Side-chain replacements in a nanobody modelled against a DUF4180 domain-containing protein

The target was a DUF4180 domain-containing protein from Hyphomicrobiales.

Target sequence: MPDLVFDPDGPIIARDGDVNDFISAGWDAGADRLVIPVSRLAPEFFKLSTGLAGAVLQKCTNYNFRVAIVGDIAVHTDKSGPLRDFVYESNKRGDVRFVASMGEL

Starting nanobody (VHH), numbered sequentially along the chain: EVQLVESGGGLVQAGDSLRLSCTASGRTDDIQGMAWFRQAPGKEREFVSVILTEIRPTDYADSVRGRFSISADSAKNTVYLQMNSLKPEDTAVYYCAVMTGFPRRGSISEKDASHWGQGTQVTVSS

Computed backbone of the complex, before any changes:
């Protein structure tokens, strides 16, 4: 179960194409799960209507990576029912997980 | 439909270099990766190298790692295979191919490829 854990400090995923470096790093590392801190994601990721989360996460899974998003997202889920539903369903499937801390992985 | 045209093959001596090209045309917007395979006389077609066109990582068969280099020019829909330090064992027909989906590092075979070029002969004399 090789995880690639990304540093909380670094370039932000704000556009679909920004995830390419994460996927490339996972490929080079031979990982099967990308562990991405919330700090590496633009707030637009958590606004489902932008399509950013869908595009980013689908690309990761297309390249056969599981994904873990690590950090507190309450500021986003407290004000979006659709996001809460998305996170719940995603966690239930398990291929993309949203967790508050690394210890939950 | 995707059409693939390889070029750059030829007869060279051991130790020489050669550069192969593969240009894709037609419906190229769905191409996720391009690969080189080769087939020596009497052998099965084997993987040589791959480049993923969007995310850009590469992989190589162990027999060519360190000697061969794959690269791409996305503006021209062309991939290149730079072959250095050629050995007689590299003698084969080299084929360009389009990947059928999202390949996994370290487990690429001809089952993962579709749409093949006609091949270009590389002959390395001792």
């Amino acid at each position: 179960m090789p995880d690639l854990v990304f540093d909380p400090d670094g370039p932000i995923i704000a556009r679909d194409g920004d995830v390419n470096d994460f996927i490339s790093a996972g490929w080079d590392a031979g990982a099967d799960r990308l562990v991405i801190p919330v700090s590496r994601l633009a707030p637009e990721f958590f606004k489902l209507s932008t399509g950013l989360a869908g595009a980013v996460l689908q690309k990761c899974t297309n390249y056969n990576f599981r994904v873990a998003i690590v950090g507190d997202i309450a500021v986003h889920t407290d004000k979006s029912g659709p996001l809460r539903d998305f996170v719940y369903e995603s966690n239930k499937r398990g291929d993309v997980r949203f967790v508050a801390s690394m210890g939950e992985l | 439909e995707v059409q693939l045209v390889e070029s750059g093959g030829g007869l060279v001596q051991a130790g020489d270099s050669l550069r192969l090209s593969c240009t894709a045309s037609g419906r190229t917007d769905d191409i996720q990766g391009m690969a080189w395979f080769r087939q020596a006389p009497g052998k099965e077609r084997e993987f040589v190298s791959v480049i993923l066109t969007e995310i850009r990582p590469t992989d190589y068969a162990d027999s060519v790692r360190g000697r061969f280099s794959i690269s791409a020019d996305s503006a021209k829909n062309t991939v290149y295979l730079q072959m250095n330090s050629l050995k007689p064992e590299d003698t084969a027909v080299y084929y360009c191919a389009v990947m059928t989906g999202f390949p996994r590092r370290g487990s690429i075979s001809e089952k993962d490829a579709s749409h093949w070029g006609q091949g270009t002969q590389v002959t390395v004399s001792s």

All structures were computer models, and the effects on binding were predicted from them rather than measured.

The first variant carried I55N in CDR2, where Ile55 had packed against the target's Asn20, Ile23 and Tyr63. It was computed to be unfavorable relative to the starting design, which remained the reference. No reliable binding pose emerged, probably because a polar amide was a poor substitute for a branched hydrocarbon lying against Ile23 and the tyrosine ring.

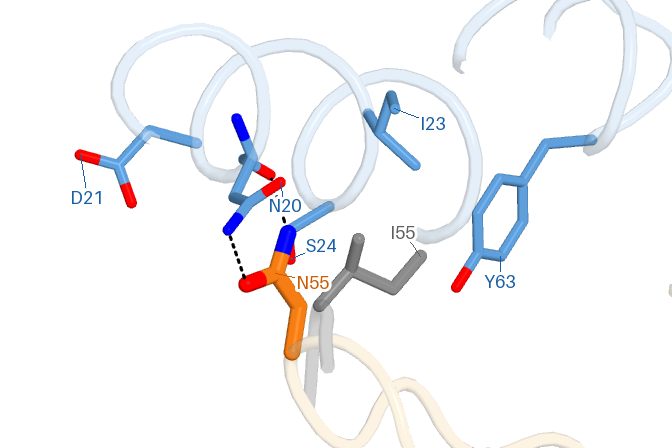
I55N beside target Asn20, Asp21, Ile23, Ser24 and Tyr63, with the old side chain in gray, the new one in orange and target residues in blue. In every panel, a dashed line is a polar contact in that particular model; a bond that most other predictions lack is treated as absent in the text.

R105P replaced a CDR3 arginine that lay against the target's Trp27 and hydrogen-bonded to the backbone of Trp27 and Asp28. The computed effect was unfavorable, and the variant could not be placed on the target with confidence. Proline has neither the reach nor the hydrogen-bond donors of arginine, and it may also have constrained the loop.

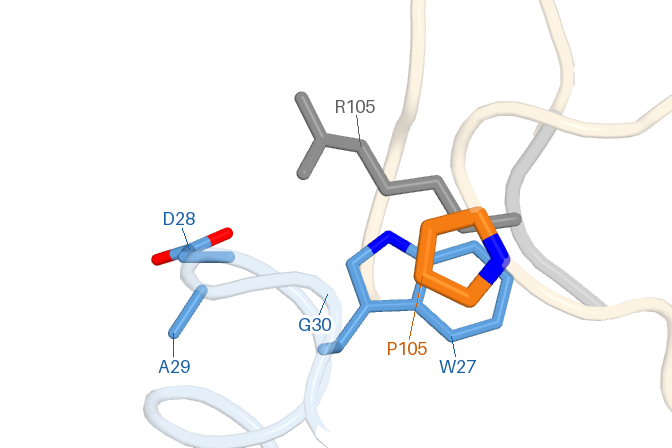
R105P with target Trp27, Asp28, Ala29 and Gly30.

In CDR2, Thr58 formed a backbone hydrogen bond to the target's Trp27. Its replacement, T58Y, was computed to be unfavorable and left the pose uncertain. A main-chain bond does not in itself require threonine, so the effect may have been indirect, with the large ring disturbing the conformation that positioned this stretch of backbone.

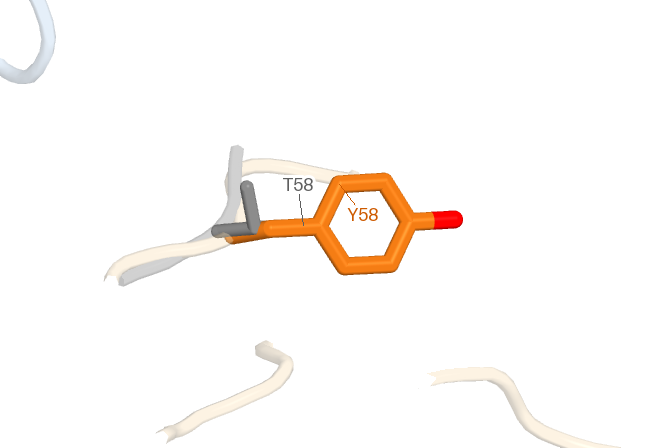
T58Y, with no target residue near enough to be drawn.

R104H altered the CDR3 arginine that packed against and hydrogen-bonded to Asn64, in a loop of the target. This variant was computed to be unfavorable. It had no well-defined pose, and the shorter, stiffer histidine may have been unable to reach Asn64 in the same way.

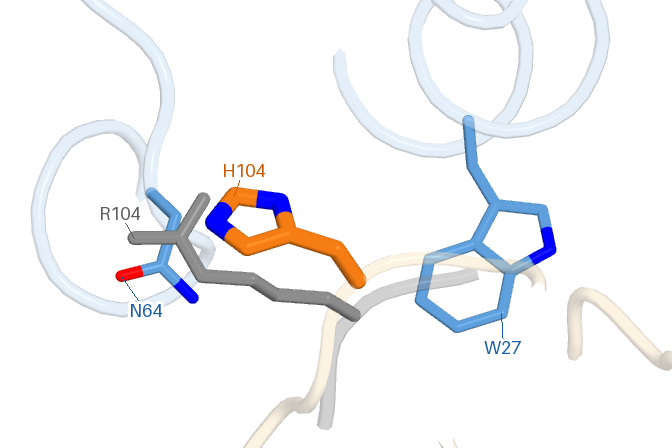
R104H, overlaid on the earlier design's pose, with target Trp27 and Asn64.

The nanobody's Asp59, in CDR2, only grazed the target's Trp27. The conservative replacement D59N was computed to be unfavorable, with no dependable model of the complex. So marginal a contact did not explain the result, although the carboxylate may have had a role within the nanobody.

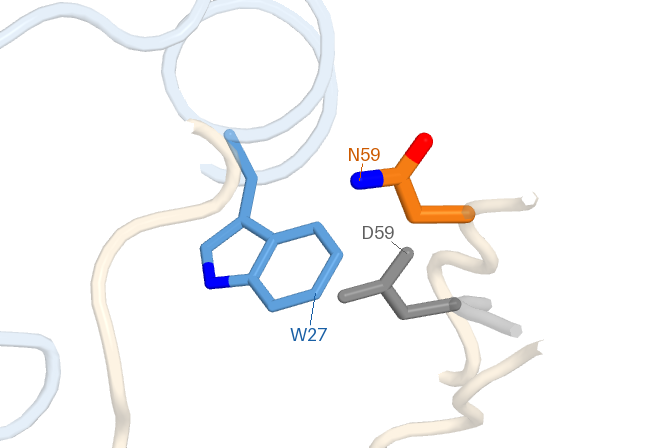
D59N with target Trp27.

F102W enlarged the CDR3 ring that rested on the target's Asn62 and Tyr63, at a position that also made a backbone hydrogen bond to Asn64. The replacement was computed to be unfavorable, and the binding mode became uncertain. The fused rings of tryptophan were plausibly too bulky to lie there while the main chain stayed close to Asn64.

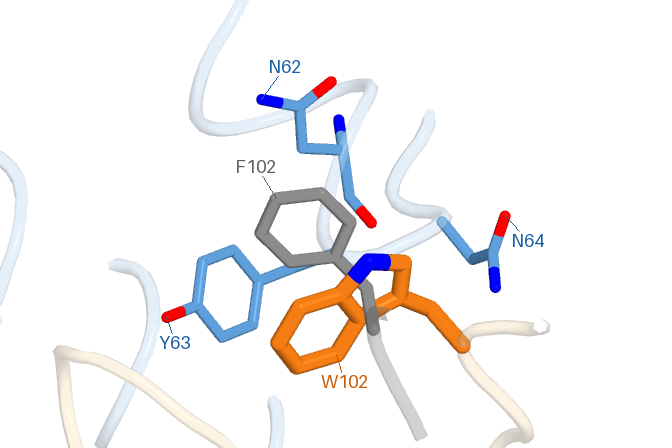
F102W with target Asn62, Tyr63 and Asn64.

D59L put a hydrophobic residue in place of the nanobody aspartate that brushed the target's Trp27. It too was computed to be unfavorable and gave no trustworthy pose. Both leucine and asparagine removed the negative charge, which suggested that the charge mattered, though the target contacts did not show why.

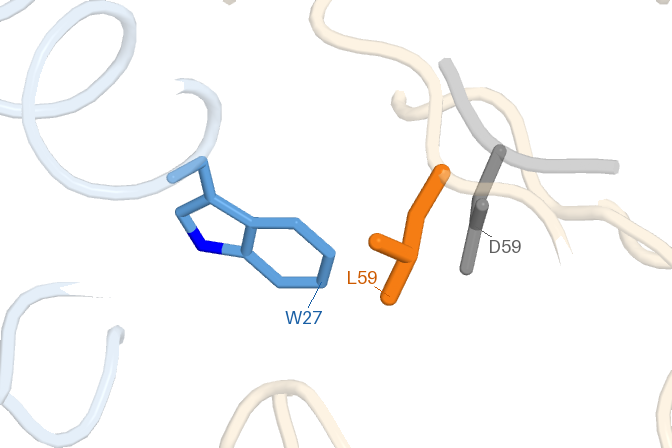
D59L with target Trp27.

The next variant combined T58I and R105I. Thr58 had supplied its backbone hydrogen bond to the target's Trp27, while Arg105 had packed on that residue and bonded to the backbone of Trp27 and Asp28. Together the replacements were computed to be unfavorable, and the pose was unresolved. An isoleucine side chain cannot donate hydrogen bonds as Arg105 did, but the cost could not be divided between the two positions.

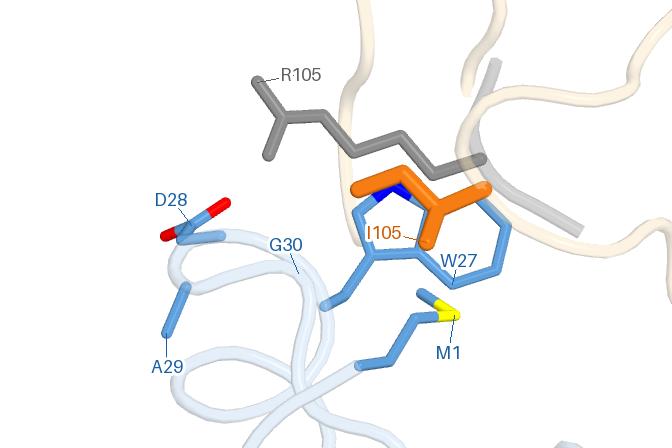
R105I from the double variant, with target Met1, Trp27, Asp28, Ala29 and Gly30.

G33A in CDR1 was paired with F102Y in CDR3. Gly33 had no persistent contact with the target, whereas Phe102 lay on Asn62 and Tyr63 and made a backbone hydrogen bond to Asn64. The pair was computed to be favorable and became the new reference. Tyr102 kept the contacts of phenylalanine, Ala33 likewise stayed clear of the target, and a hydrogen bond between the nanobody's Arg104 and Asn64 was lost. The contacts therefore did not account for the gain. Alanine may have steadied CDR1, or the tyrosine hydroxyl may have suited the polar surroundings, but neither replacement was tested alone.

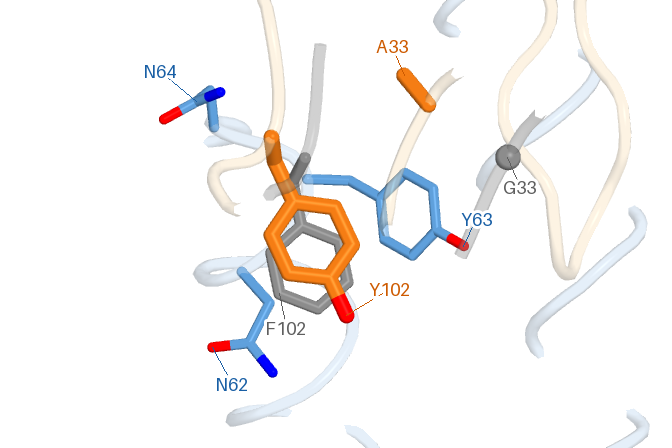
F102Y and G33A, with target Asn62, Tyr63 and Asn64.

R105Y offered an aromatic ring in place of the arginine that packed on the target's Trp27 and bonded to the backbone of Trp27 and Asp28. Against the updated reference, it was computed to be unfavorable. Tyr105 packed on Trp27 and Gly30, and the nanobody's Glu54 gained a hydrogen bond to the target's Tyr63, but the bonds from position 105 to the helix backbone disappeared. The added packing apparently could not compensate for them.

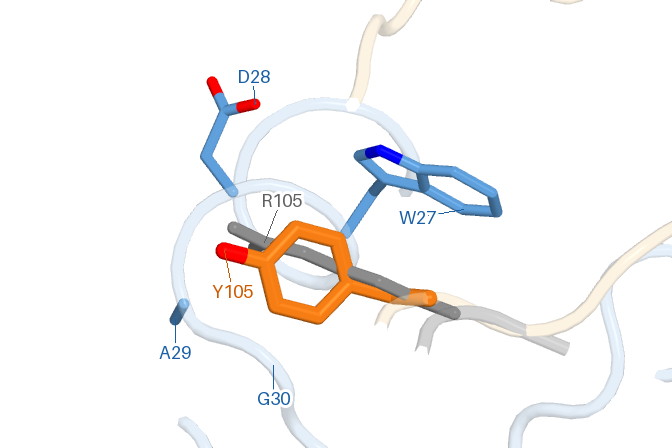
R105Y with target Trp27, Asp28, Ala29 and Gly30.

P103R and R104Y changed adjacent CDR3 residues. Pro103 had only skimmed the target's Trp27 and Asn64, and Arg104 had packed on Asn64 and hydrogen-bonded to its backbone. The combination was computed to be strongly unfavorable, and no credible pose was found. Removing the proline may have loosened the loop, and tyrosine may have failed to reproduce the arginine's contacts, although their separate effects were unknown.

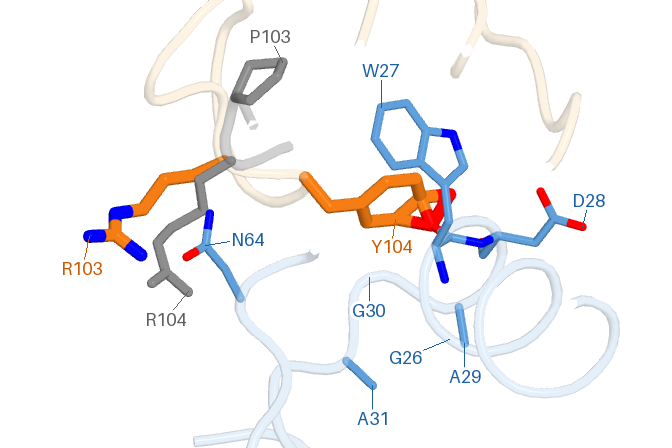
P103R and R104Y with target Gly26, Trp27, Asp28, Ala29, Gly30, Ala31 and Asn64.

E54A removed the CDR2 carboxylate that formed a salt bridge with the target's Lys59. The replacement was computed to be roughly neutral and was not carried forward. Ala54 made only a faint contact with the target's Tyr63, and the nanobody's Arg104 regained a hydrogen bond to Asn64. The salt bridge may have contributed little, as is common for charge pairs exposed to water, or the recovered bond may have offset its loss.

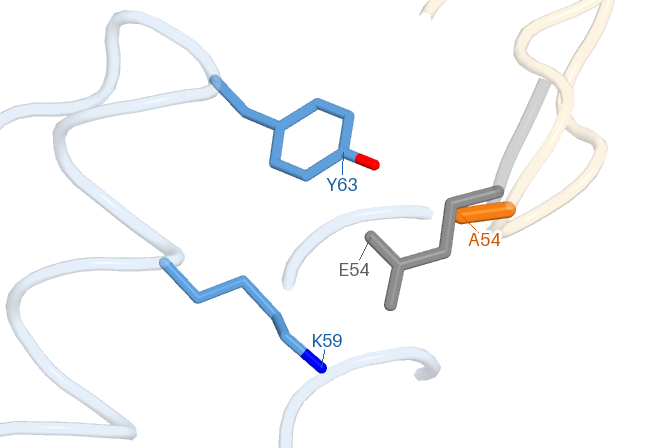
E54A with target Lys59 and Tyr63.

I55E introduced a charge where the reference's isoleucine packed against the target's Asn20, Ile23, Ser24 and Tyr63. The computed effect was strongly unfavorable, and the model did not settle on a convincing pose. Shielding a carboxylate from water on this partly hydrophobic patch would be costly. Together with I55N, the result pointed to a preference for a nonpolar side chain.

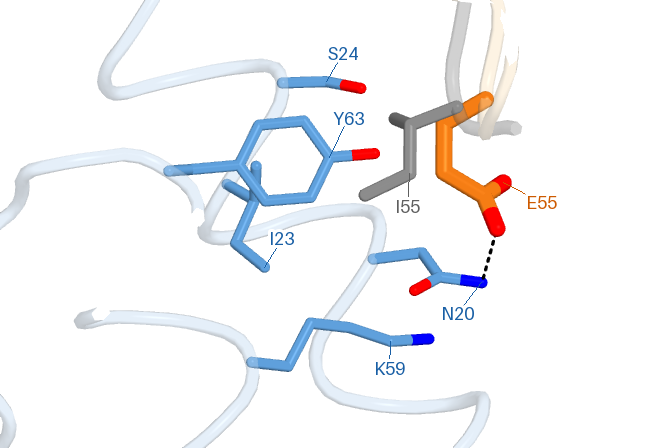
I55E with target Asn20, Ile23, Ser24, Lys59 and Tyr63.

R56G removed the side chain of a CDR2 residue that had no lasting contact with the target. This variant was computed to be favorable and was adopted as the reference. Gly56 made no stable contact either, but the nanobody's Glu54 gained a hydrogen bond to the target's Tyr63, and Pro57 now packed against the target's Ser24. Glycine tolerates backbone angles that other residues do not, and it may have let the loop settle more comfortably against the target.

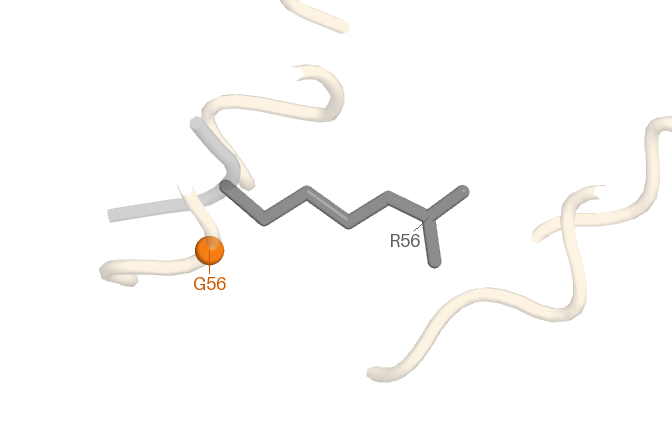
R56G, with no target residue close enough to appear.

P57Y placed a large aromatic residue where the CDR2 proline rested on the target's Ser24 and Trp27. It was computed to be strongly unfavorable. Tyr57 kept those contacts and also packed on and hydrogen-bonded to Asp28, while the nanobody's Pro103 and Ile108 came to rest against Trp27. However, the backbone hydrogen bond from Thr58 to Trp27 was lost. The bulky ring probably shifted CDR2 on the helix, giving a more extensive but poorer fit.

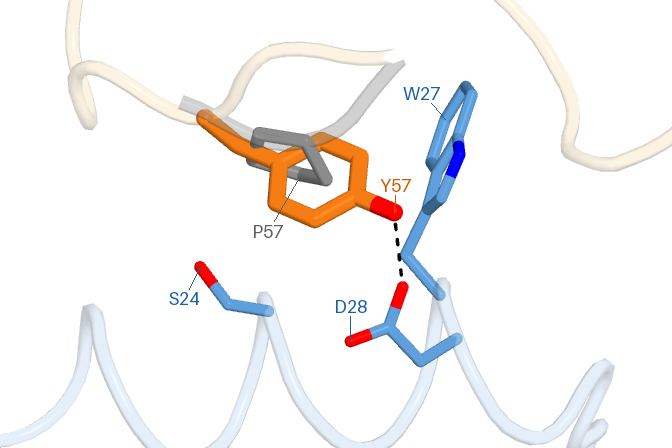
P57Y with target Ser24, Trp27 and Asp28.

P57A exchanged the same proline, in contact with the target's Ser24 and Trp27, for a smaller residue. The replacement was computed to be favorable, and the variant became the reference. Ala57 packed only on Trp27, the nanobody's Ile55 resumed contact with Ser24, and the hydrogen bond between Glu54 and the target's Tyr63 was lost. Considered alongside P57Y, this suggested a tight space in which a methyl group sufficed, and release from the proline ring may also have eased the backbone.

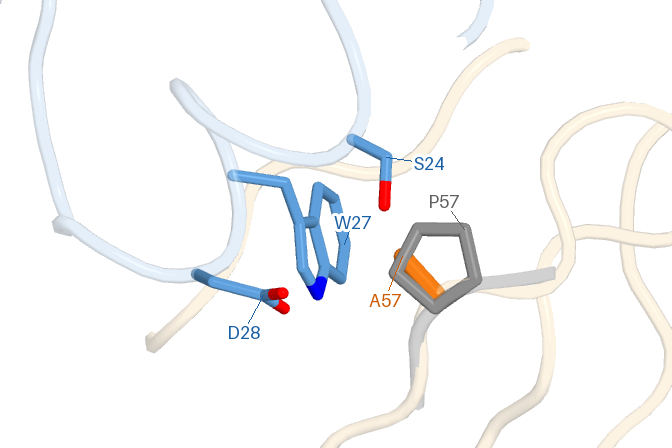
P57A with target Ser24, Trp27 and Asp28.

R105N substituted a short polar side chain for the arginine that lay on the target's Trp27 and bonded to the backbone of Trp27 and Asp28. It was computed to be unfavorable, so the reference was kept. Asn105 preserved the packing and the hydrogen bond at Trp27 but lost the bond to Asp28. As with the other replacements here, the likely shortfall was the lack of a long, positively charged side chain able to engage the backbone of both residues.

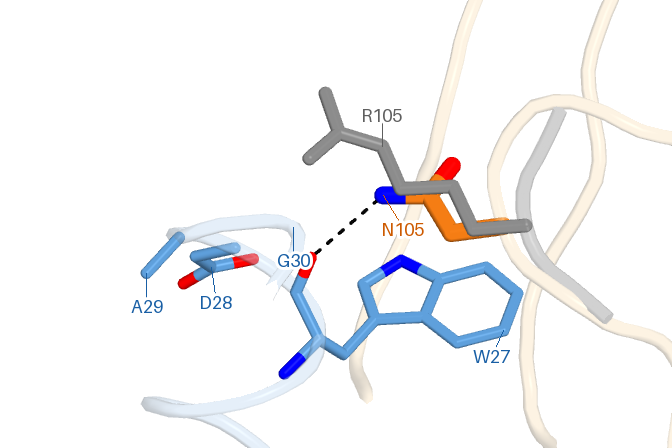
R105N with target Trp27, Asp28, Ala29 and Gly30.

The best design overall carried G33A, R56G, P57A and F102Y. It was computed to be far more favorable than the starting nanobody, and its interface was modelled with confidence.

Final sequence: EVQLVESGGGLVQAGDSLRLSCTASGRTDDIQAMAWFRQAPGKEREFVSVILTEIGATDYADSVRGRFSISADSAKNTVYLQMNSLKPEDTAVYYCAVMTGYPRRGSISEKDASHWGQGTQVTVSS

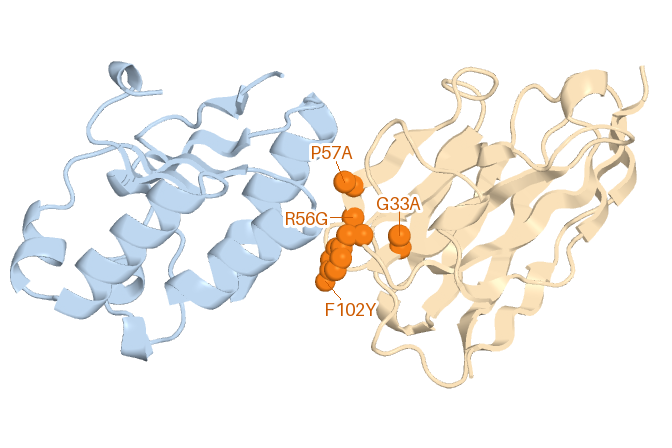
The final complex, with the target in pale blue, the nanobody in pale orange and the side chains that differ from the start as orange spheres.

Overall, the predictions favored a binder that fitted closely around the target's helical residues Trp27 and Tyr63 and the loop residue Asn64. In CDR2, Leu52, which was never varied, packed on both aromatic residues. Position 55 favored the nonpolar isoleucine against Asn20, Ile23, Ser24 and Tyr63, and position 57 a small side chain against Trp27. Flexible glycine was preferred to arginine at 56, and Thr58 was best retained, with its backbone bond to Trp27. In CDR3, the predictions favored a single aromatic ring at 102 over Asn62 and Tyr63, arginine at 104 against Asn64, and arginine at 105 to lie on Trp27 and bond to the backbone of Trp27 and Asp28. Tyr102 was supported only in combination with Ala33.

The predictions argued against polar or charged residues at 55, large rings at 57 and 58, tryptophan at 102, and replacing Arg104, Arg105 or the nanobody's Asp59. The salt bridge from Glu54 to the target's Lys59 appeared dispensable. The computed gains came from modest replacements that preserved the main contacts, whereas added bulk was unfavorable even where it touched more of the target.